Substitutions in an antibody Fv designed against Yersinia flagellar protein LafD

Target sequence: MTILATAEALSSELESVSQSKDWPRLLLVDERVAHLLVSIAKQKVSSDSVQSLKLLQQSHQRAIQRCQAYQQVLKADMEQMRNRQEGISAYAATAIRAYHDMAQEEGR

Starting Fv, VH followed by VL: VH: EVQLQQSGPELVKPGASVKISCKASGYSFLRYFMNWVKQSHGKSLEWIGNIYPLEDDISYNQKFKGKATLTVDKSSTTAYMELRSLTSEDSAVYYCTRSTLRSLYLNYWGQGTTLTVSS VL: DIVMTQSHKFMSTSVGDRVSITCKASQDILLLLAWYQQKPGQSPKLLIYSASNRHTGVPDRFTGSGSGTDFTFTISSVQAEDLAVYYCQQSLQFPLTFGGGTKLEIK

The two are predicted to dock like this:
């Protein structure tokens, strides 16, 4: 029950945070996902928990895709932004870069 | 460049202990699992356990509890595995290998340490 | 423990052929499956993670597929340097477990 409820809550939070583009909070949520996955690895996974893990994996993948898509939008806008000032806070830009780098490290 | 440099080959007598080292460089040592894997001659790979240095979090394969002891030295970024009460069944190549917190894929491997236990 | 089964211990092929190696898990492991290559005298090398993602620097001819309990590793056009033993590994839970390996022999 604790694993199942936690996975469902994190899935919902990943969707909400990545859709609202709250990248600093997404980084915090992602750390909680990592700790849950380690906890799951230390114990036997029930069939009910497997479905919640599938949903969590899907939500995590969508959050990564949203971050990457937003990063591509920023790159395109920078090519055309020489005469405009559009605000991305230093904190948000740092969070986007940190989240992207963490996702890439899984493949390193 | 991520590198895992293991200590050299060991030839030991039954009943002895050995401590194998794995010097890590090129990454943030504290933030990745260090895993240990045994490969007996002509056999598959067996996961012995891992340690997450930031939290000193250790997990063992039950098969190796009492046989293996995993430690780290954070200041030298070196992982250690001690094998005790050695028998001929412990003769194998032993690898250290890194994985991330989120995934448990073994993405970088040491060169291996050959252990030979003979009377 | 999750048992990983590679039904073929040996496979023989020729340069340019397509070859597929299978791996079966004793329970649903989602997509949490990796493939490793071990050439003679070398350490294992990660090729595929999350069932289908190529690790950095791995050539396009190596692909993975499957989910749940049935997984396939494919080399689309075998090269002479692909002589190796190939292992699958589940990453769902501890202990991490490997298949018995499939040795690919090149003629």
């Amino acid at each position: 029950m604790t694993i199942l409820a936690t996975a469902e809550a994190l899935s919902s939070e990943l969707e909400s945070v990545s859709q609202s583009k709250d990248w600093p909070r997404l980084l915090l949520v992602d750390e909680r996902v990592a700790h849950l996955l380690v906890s799951i690895a230390k114990q036997k996974v029930s069939s009910d928990s497997v479905q919640s893990l599938k949903l969590l994996q899907q939500s995590h993948q969508r959050a990564i895709q949203r971050c990457q898509a937003y990063q591509q939008v920023l790159k395109a806008d920078m090519e055309q932004m020489r005469n405009r000032q559009e605000g991305i806070s230093a904190y948000a830009a740092t969070a986007i870069r940190a989240y992207h780098d963490m996702a890439q490290e899984e493949g390193r | 460049e991520v590198q895992l440099q293991q200590s050299g080959p060991e030839l030991v007598k039954p009943g002895a202990s050995v401590k194998i080292s794995c010097k890590a460089s090129g990454y943030s040592f504290l933030r990745y699992f260090m895993n240990w894997v045994k490969q007996s001659h002509g056999k598959s790979l067996e996961w012995i356990g891992n340690i997450y240095p930031l939290e000193d979090d250790i997990s063992y394969n039950q098969k190796f509890k009492g046989k293996a002891t995993l430690t780290v030295d954070k200041s030298s970024t070196t992982a250690y595995m001690e094998l005790r009460s050695l028998t001929s069944e412990d003769s194998a190549v032993y690898y250290c290998t890194r994985s991330t917190l989120r995934s448990l894929y073994l993405n970088y491997w040491g060169q291996g340490t050959t252990l030979t236990v003979s009377s | 423990d999750i048992v990983m089964t590679q039904s073929h211990k040996f496979m023989s092929t020729s340069v340019g052929d397509r070859v597929s190696i299978t791996c079966k898990a004793s329970q649903d492991i989602l997509l949490l499956l990796a493939w490793y290559q071990q050439k003679p005298g070398q350490s294992p090398k990660l090729l595929i993670y999350s069932a289908s993602n190529r690790h950095t620097g791995v050539p396009d001819r190596f692909t993975g597929s499957g989910s749940g309990t049935d997984f396939t590793f494919t080399i689309s056009s075998v090269q002479a340097e692909d002589l190796a033993v190939y292992y699958c590994q589940q990453s769902l839970q501890f202990p991490l477990t490997f298949g018995g390996g499939t040795k690919l022999e090149i003629k």

The site on LafD was mostly helical, comprising residues from D30 to K42, V50 to Q65 and Q104 to E106, with loop residues Q43 to V45 and G107. It offered both charged side chains and nonpolar surface. All structures and effects described here were predicted rather than measured, and real binding may differ. Numbering is sequential along each chain, and residues without a VH or VL label belong to the target. Each variant was compared with the parent sequence, the best design up to that point.

The first variant changed R to V at VH position 31 (CDR-H1) and R to G at VH position 102 (CDR-H3). The starting Fv had no reliable placement on the target, so neither arginine had assignable contacts. Computed binding went down. The variant also lacked a dependable pose, leaving the decline unexplained, and it was discarded.

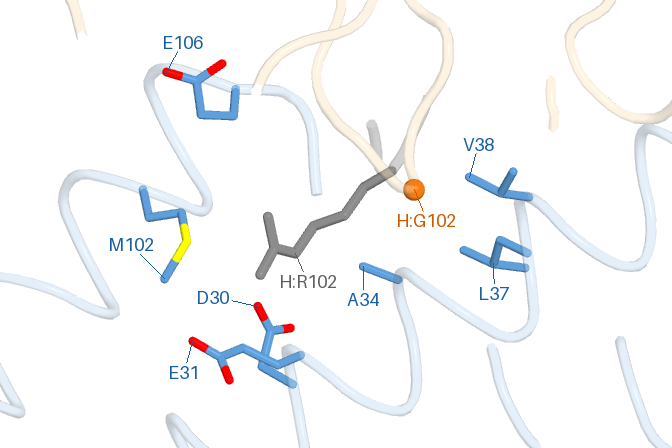
R to G at VH position 102 with target D30, E31, A34 and L37, showing the old side chain in gray, the new in orange and the target in blue. Here and below, any dashes link polar atoms that lie close in one sampled model; only those that persist from model to model count as bonds in the text.

Two CDR-H3 leucines, likewise without assignable contacts, were replaced next: L to R at VH position 101 and L to K at VH position 104. Predicted affinity increased, and this variant became the parent sequence. A defined pose emerged in which VH R101 formed a salt bridge with E31 and lay against A34 and V38, while VH K104 rested on A41. Pairing charges with E31 may have helped to position the loop.

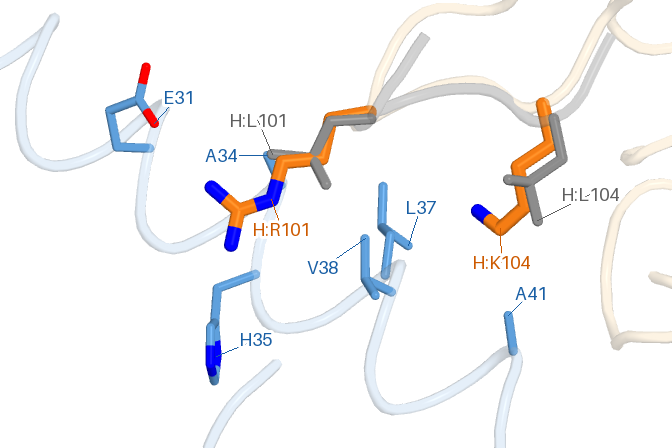
L to R at VH position 101 and L to K at VH position 104, with target E31, A34, V38 and A41.

Another CDR-H3 variant combined R to L at VH position 102 with K to I at VH position 104. The arginine had bridged to D30 and E105, hydrogen-bonded to H60 and touched A34 and L37; the lysine had contacted A41. The pair was predicted to diminish binding greatly and was not kept. No credible pose remained, perhaps because wholly nonpolar side chains suited this partly acidic surface poorly.

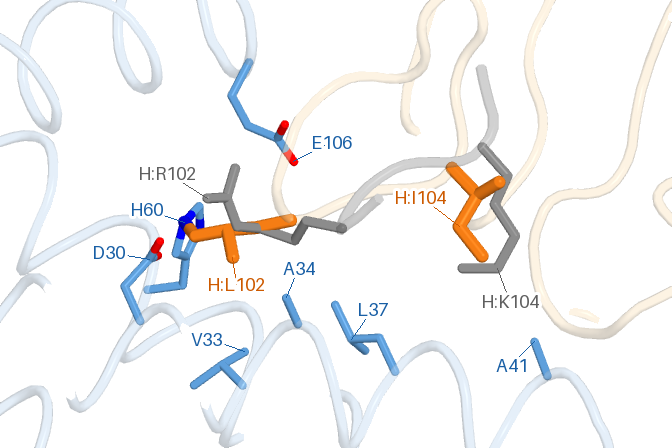
R to L at VH position 102 and K to I at VH position 104, with target D30, L37, A41 and H60.

D to S at VH position 57 (CDR-H2) was tested with L to I at VL position 92 (CDR-L3). The aspartate had formed a salt bridge with K42, and the leucine had only grazed I40, A41 and V45. The combination was predicted to be deleterious, so the parent sequence stood. VL I92 packed against V45 and L53, but VH S57 offered K42 only a hydrogen bond, and CDR-H3 lost contacts with A34, H60 and E105. These losses may have outweighed the added packing.

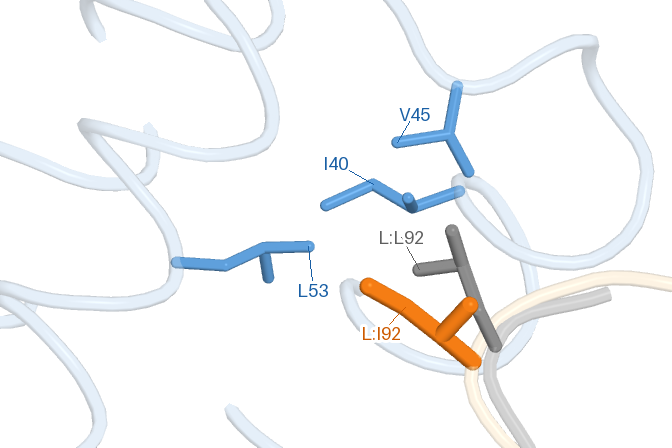
L to I at VL position 92, with target I40, V45 and L53.

The substitution L to F at VL position 32 (CDR-L1) replaced a side chain that scarcely reached Q57. Computed binding went up, and the change was carried forward. The phenylalanine packed against both L37 and Q57, although VH R102 lost its packing on E105. The larger, flat ring probably filled space between the two target helices that leucine had left open.

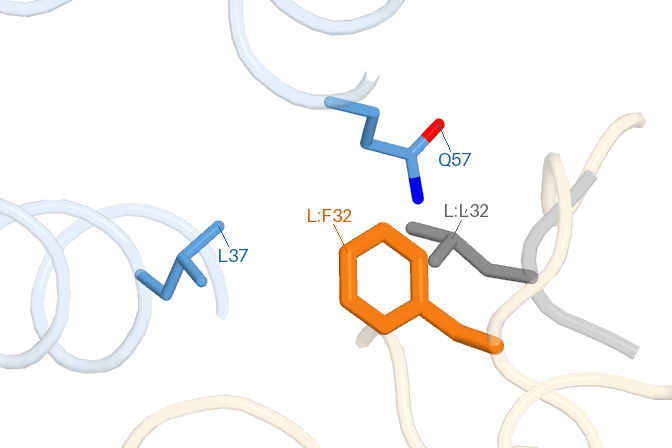
L to F at VL position 32, with target L37 and Q57.

The next variant carried D to T at VH position 57, R to I at VH position 101, F to W at VL position 32 and F to Y at VL position 94. The VH residues had supplied salt bridges to K42 and E31, respectively; VL F32 had touched L37 and Q57, and VL F94 had touched A41 and K42. Predicted affinity decreased sharply, and the variant was dropped. Its placement was uncertain. Removing the charge pairs was a plausible cause, though the bulkier rings could also have contributed.

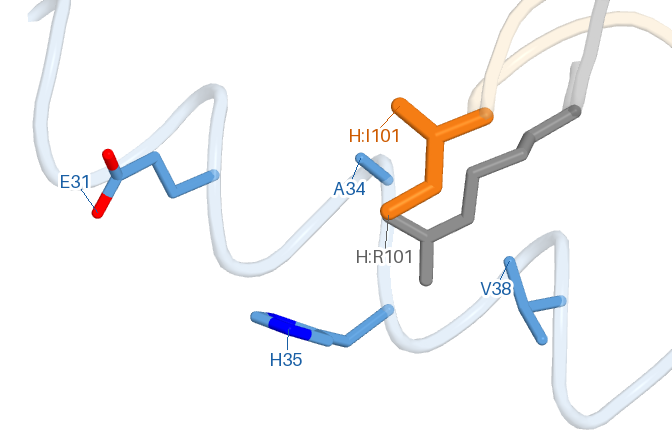
R to I at VH position 101, with target E31, A34, H35 and V38.

S to D at VH position 59 and K to Y at VH position 104 were combined with L to Y at VL position 30 and L to N at VL position 31. In that order, the old residues had brushed K42, rested on A41, packed against L53, K54 and Q57, and brushed Q57. Computed binding went down, leaving the parent sequence unchanged. VH D59 gained a salt bridge to K42 and VL N31 a hydrogen bond to Q57, while VH Y104 still met A41. However, VL Y30 touched V50 and L53 without K54 or Q57, and CDR-H3 lost packing on L37 and V38. The new polar contacts apparently did not compensate.

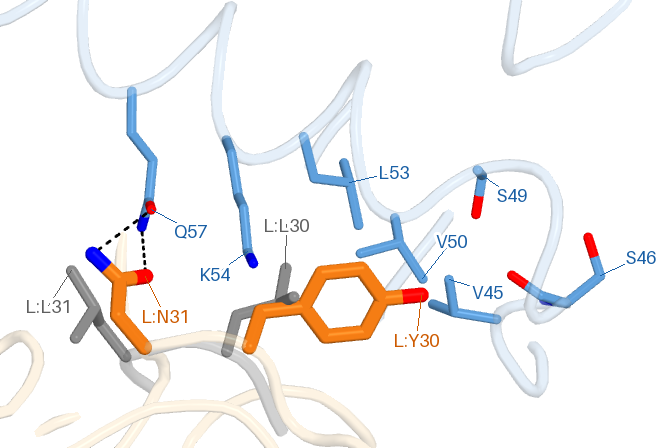
L to Y at VL position 30 and L to N at VL position 31, with target V50, L53, K54 and Q57.

R to A at VH position 101 was then tested alone, truncating the residue that paired with E31 and covered A34 and V38. This was predicted to diminish binding and was not retained. Alanine made no salt bridge and only marginal contact with A34 and V38, suggesting that arginine contributed through its charge, its long aliphatic stem, or both.

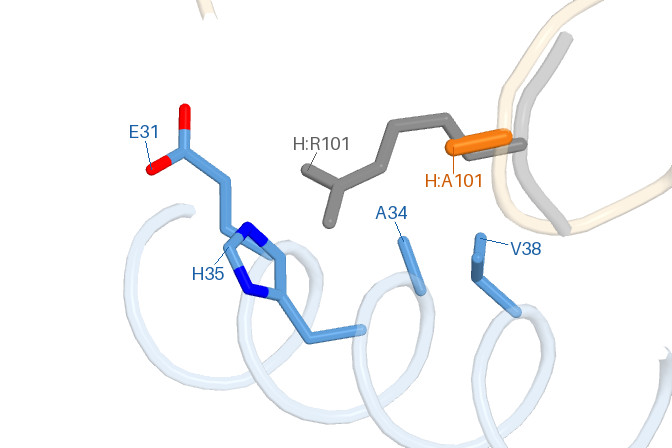
R to A at VH position 101, with target E31, A34, H35 and V38.

A further variant introduced D to Y at VH position 57, K to R at VH position 104, L to M at VL position 30 and F to M at VL position 32. The VH residues had engaged K42 and A41, and the VL pair had packed against L37, L53, K54 and Q57. The set was predicted to be strongly deleterious and was rejected. With no reliable pose, the cause could not be assigned, though losing both the K42 charge partner and the rigid ring may have mattered.

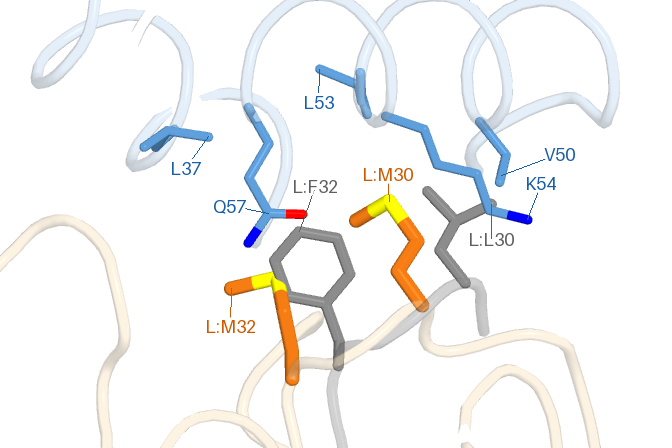
L to M at VL position 30 and F to M at VL position 32, with target L37, L53, K54 and Q57.

In CDR-H3, R to T at VH position 102, S to R at VH position 103 and Y to D at VH position 105 were made together with L to I at VL position 30. VH R102 had bridged to D30 and touched A34 and L37, VH S103 and VH Y105 had no persistent contacts, and VL L30 had lain on L53, K54 and Q57. Predicted affinity increased markedly, making this the new parent sequence. VH T102 packed against V33, A34 and H60, and VL I30 against V50, L53 and K54. VL L31 gained packing on K54 and a backbone hydrogen bond to Q57, and VL N53 reached Q61. VH R103 and VH D105 made no steady contact. The compact, branched residues may have let the Fv sit more snugly, but no single substitution could be credited.

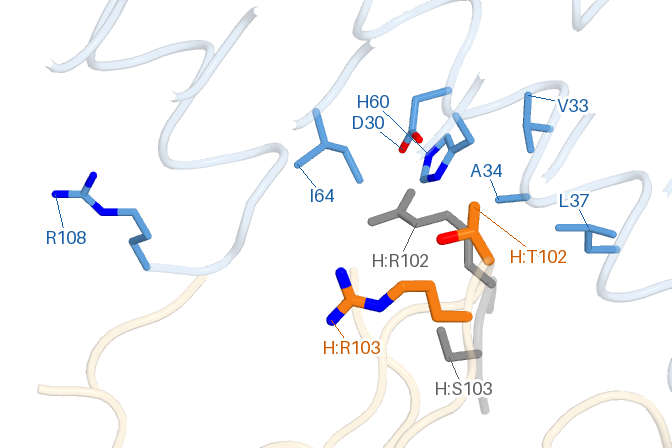
R to T at VH position 102 and S to R at VH position 103, with target D30, V33, A34 and H60.

L to P at VL position 92 replaced a leucine that lay against V45. Computed binding went down steeply, and leucine was kept. The Fv no longer had a well-defined placement. Proline restricts the backbone and lacks an amide hydrogen, so it may have distorted CDR-L3, where VL Q93 and VL F94 hydrogen-bonded to the target backbone.

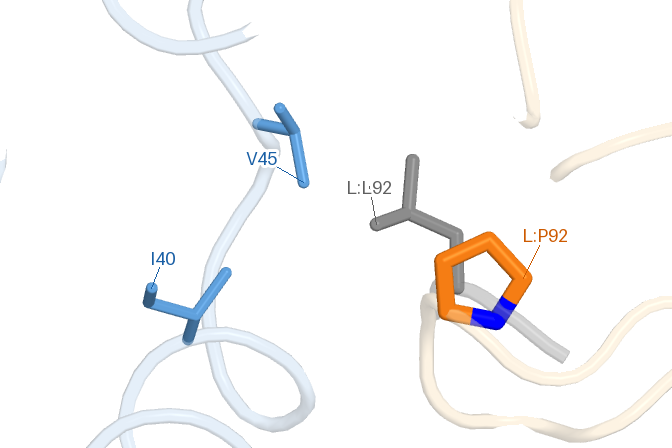
L to P at VL position 92, with target I40 and V45.

Y to L at VH position 32 and D to N at VH position 57 accompanied L to Y at VL position 31 and N to H at VL position 53. The old residues had, respectively, hydrogen-bonded to the Q104 backbone, paired with K42, contacted K54 and Q57, and touched Q61. Together the changes were predicted to diminish binding severely, and none was adopted. No trustworthy pose was obtained; neutralizing the partner of K42 and enlarging VL residue 31 were both possible causes.

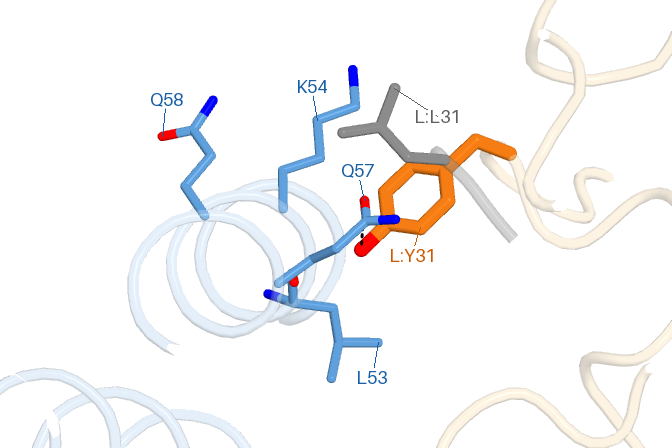
L to Y at VL position 31, with target L53, K54, Q57 and Q58.

T to S at VH position 100 altered a CDR-H3 residue with no lasting target contact. The substitution was predicted to be neutral, and the parent sequence was retained. Serine only skimmed E105, consistent with a peripheral position where a methyl group mattered little.

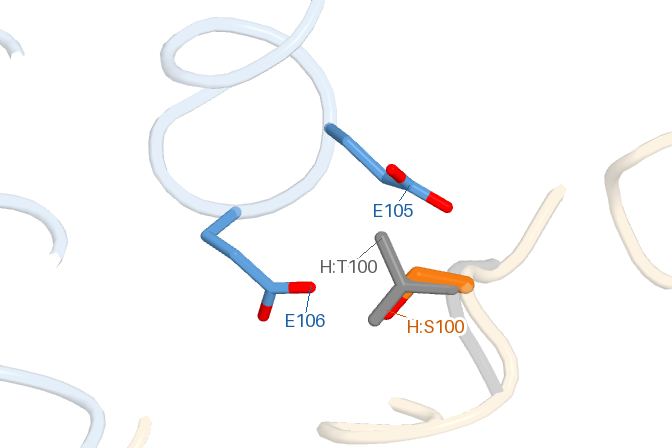
T to S at VH position 100, with target E105 and E106.

K to M at VH position 104 was combined with L to Y at VL position 31, Y to S at VL framework position 49 and F to L at VL position 94. VH K104 had touched A41, VL L31 had engaged K54 and Q57, VL Y49 had packed and hydrogen-bonded with Q61, and VL F94 had covered A41 and K42. Predicted affinity decreased substantially, and the variant was set aside. The pose shifted. VL Y31 contacted L53, K54 and Q57, but VH M104 and VL S49 lost steady contact, VL L94 kept only A41, and VL F32 left L37 and Q57. This widespread loss of packing probably accounted for the decline.

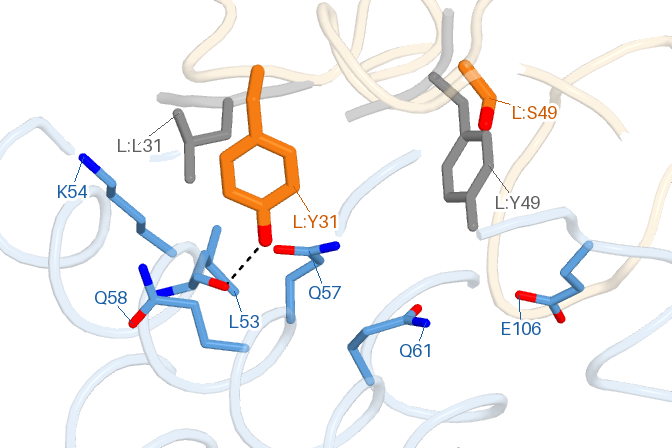
L to Y at VL position 31 and Y to S at VL position 49, with target L53, K54, Q57 and Q61.

In CDR-H1, G to D at VH position 26 was paired with Y to F at VH position 32. The glycine had no stable contact, whereas the tyrosine had hydrogen-bonded to the Q104 backbone. Computed binding was essentially unchanged, and the parent sequence stayed in place. Neither new residue held a contact, suggesting that the hydrogen bond was dispensable.

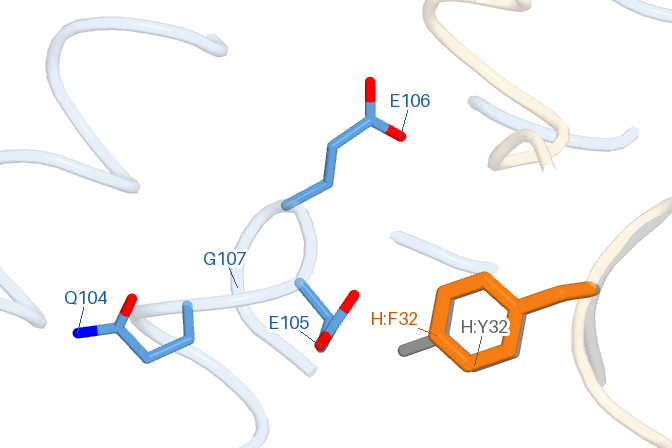
Y to F at VH position 32, with target Q104, E105, E106 and G107.

The best design overall carried R101, T102, R103, K104 and D105 in VH and I30 and F32 in VL. Its predicted binding was far better than that of the starting Fv, although the modelled interface was only moderately certain.

Final Fv: VH: EVQLQQSGPELVKPGASVKISCKASGYSFLRYFMNWVKQSHGKSLEWIGNIYPLEDDISYNQKFKGKATLTVDKSSTTAYMELRSLTSEDSAVYYCTRSTRTRKDLNYWGQGTTLTVSS VL: DIVMTQSHKFMSTSVGDRVSITCKASQDIILFLAWYQQKPGQSPKLLIYSASNRHTGVPDRFTGSGSGTDFTFTISSVQAEDLAVYYCQQSLQFPLTFGGGTKLEIK

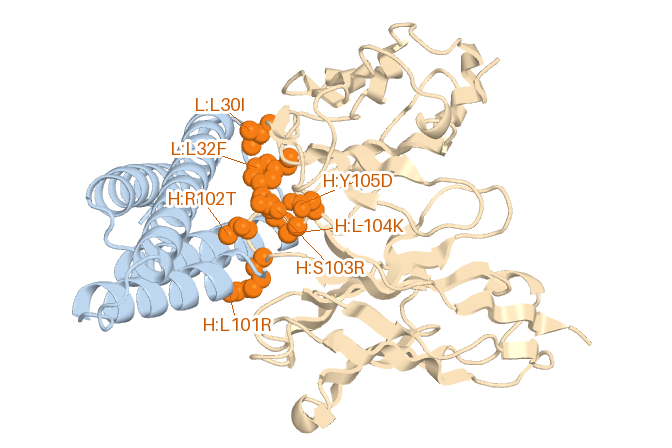
The final complex, with the target in pale blue, the Fv in pale orange and side chains that differ from the start as orange spheres.

The predictions favored a binder that paired charges with E31 and K42 and packed closely along the helices. Support was clearest for arginine at VH 101, spanning E31, A34 and V38, for phenylalanine at VL 32 against L37 and Q57, and for avoiding proline at VL 92. Evidence from combined substitutions favored aspartate at VH 57 opposite K42, lysine at VH 104 over A41, and the branched residues VH T102 near V33 and H60 and VL I30 near V50 and L53; a salt bridge to D30 was not required. Aliphatic VL L31 and aromatic VL Y49 and VL F94 completed the packing, and variants replacing them fared worse, though always alongside other changes. VH positions 26, 32 and 100 tolerated the substitutions in the neutral variants. The models disfavored removing the charge partners of E31 and K42, or gaining polar contacts at the expense of helix packing.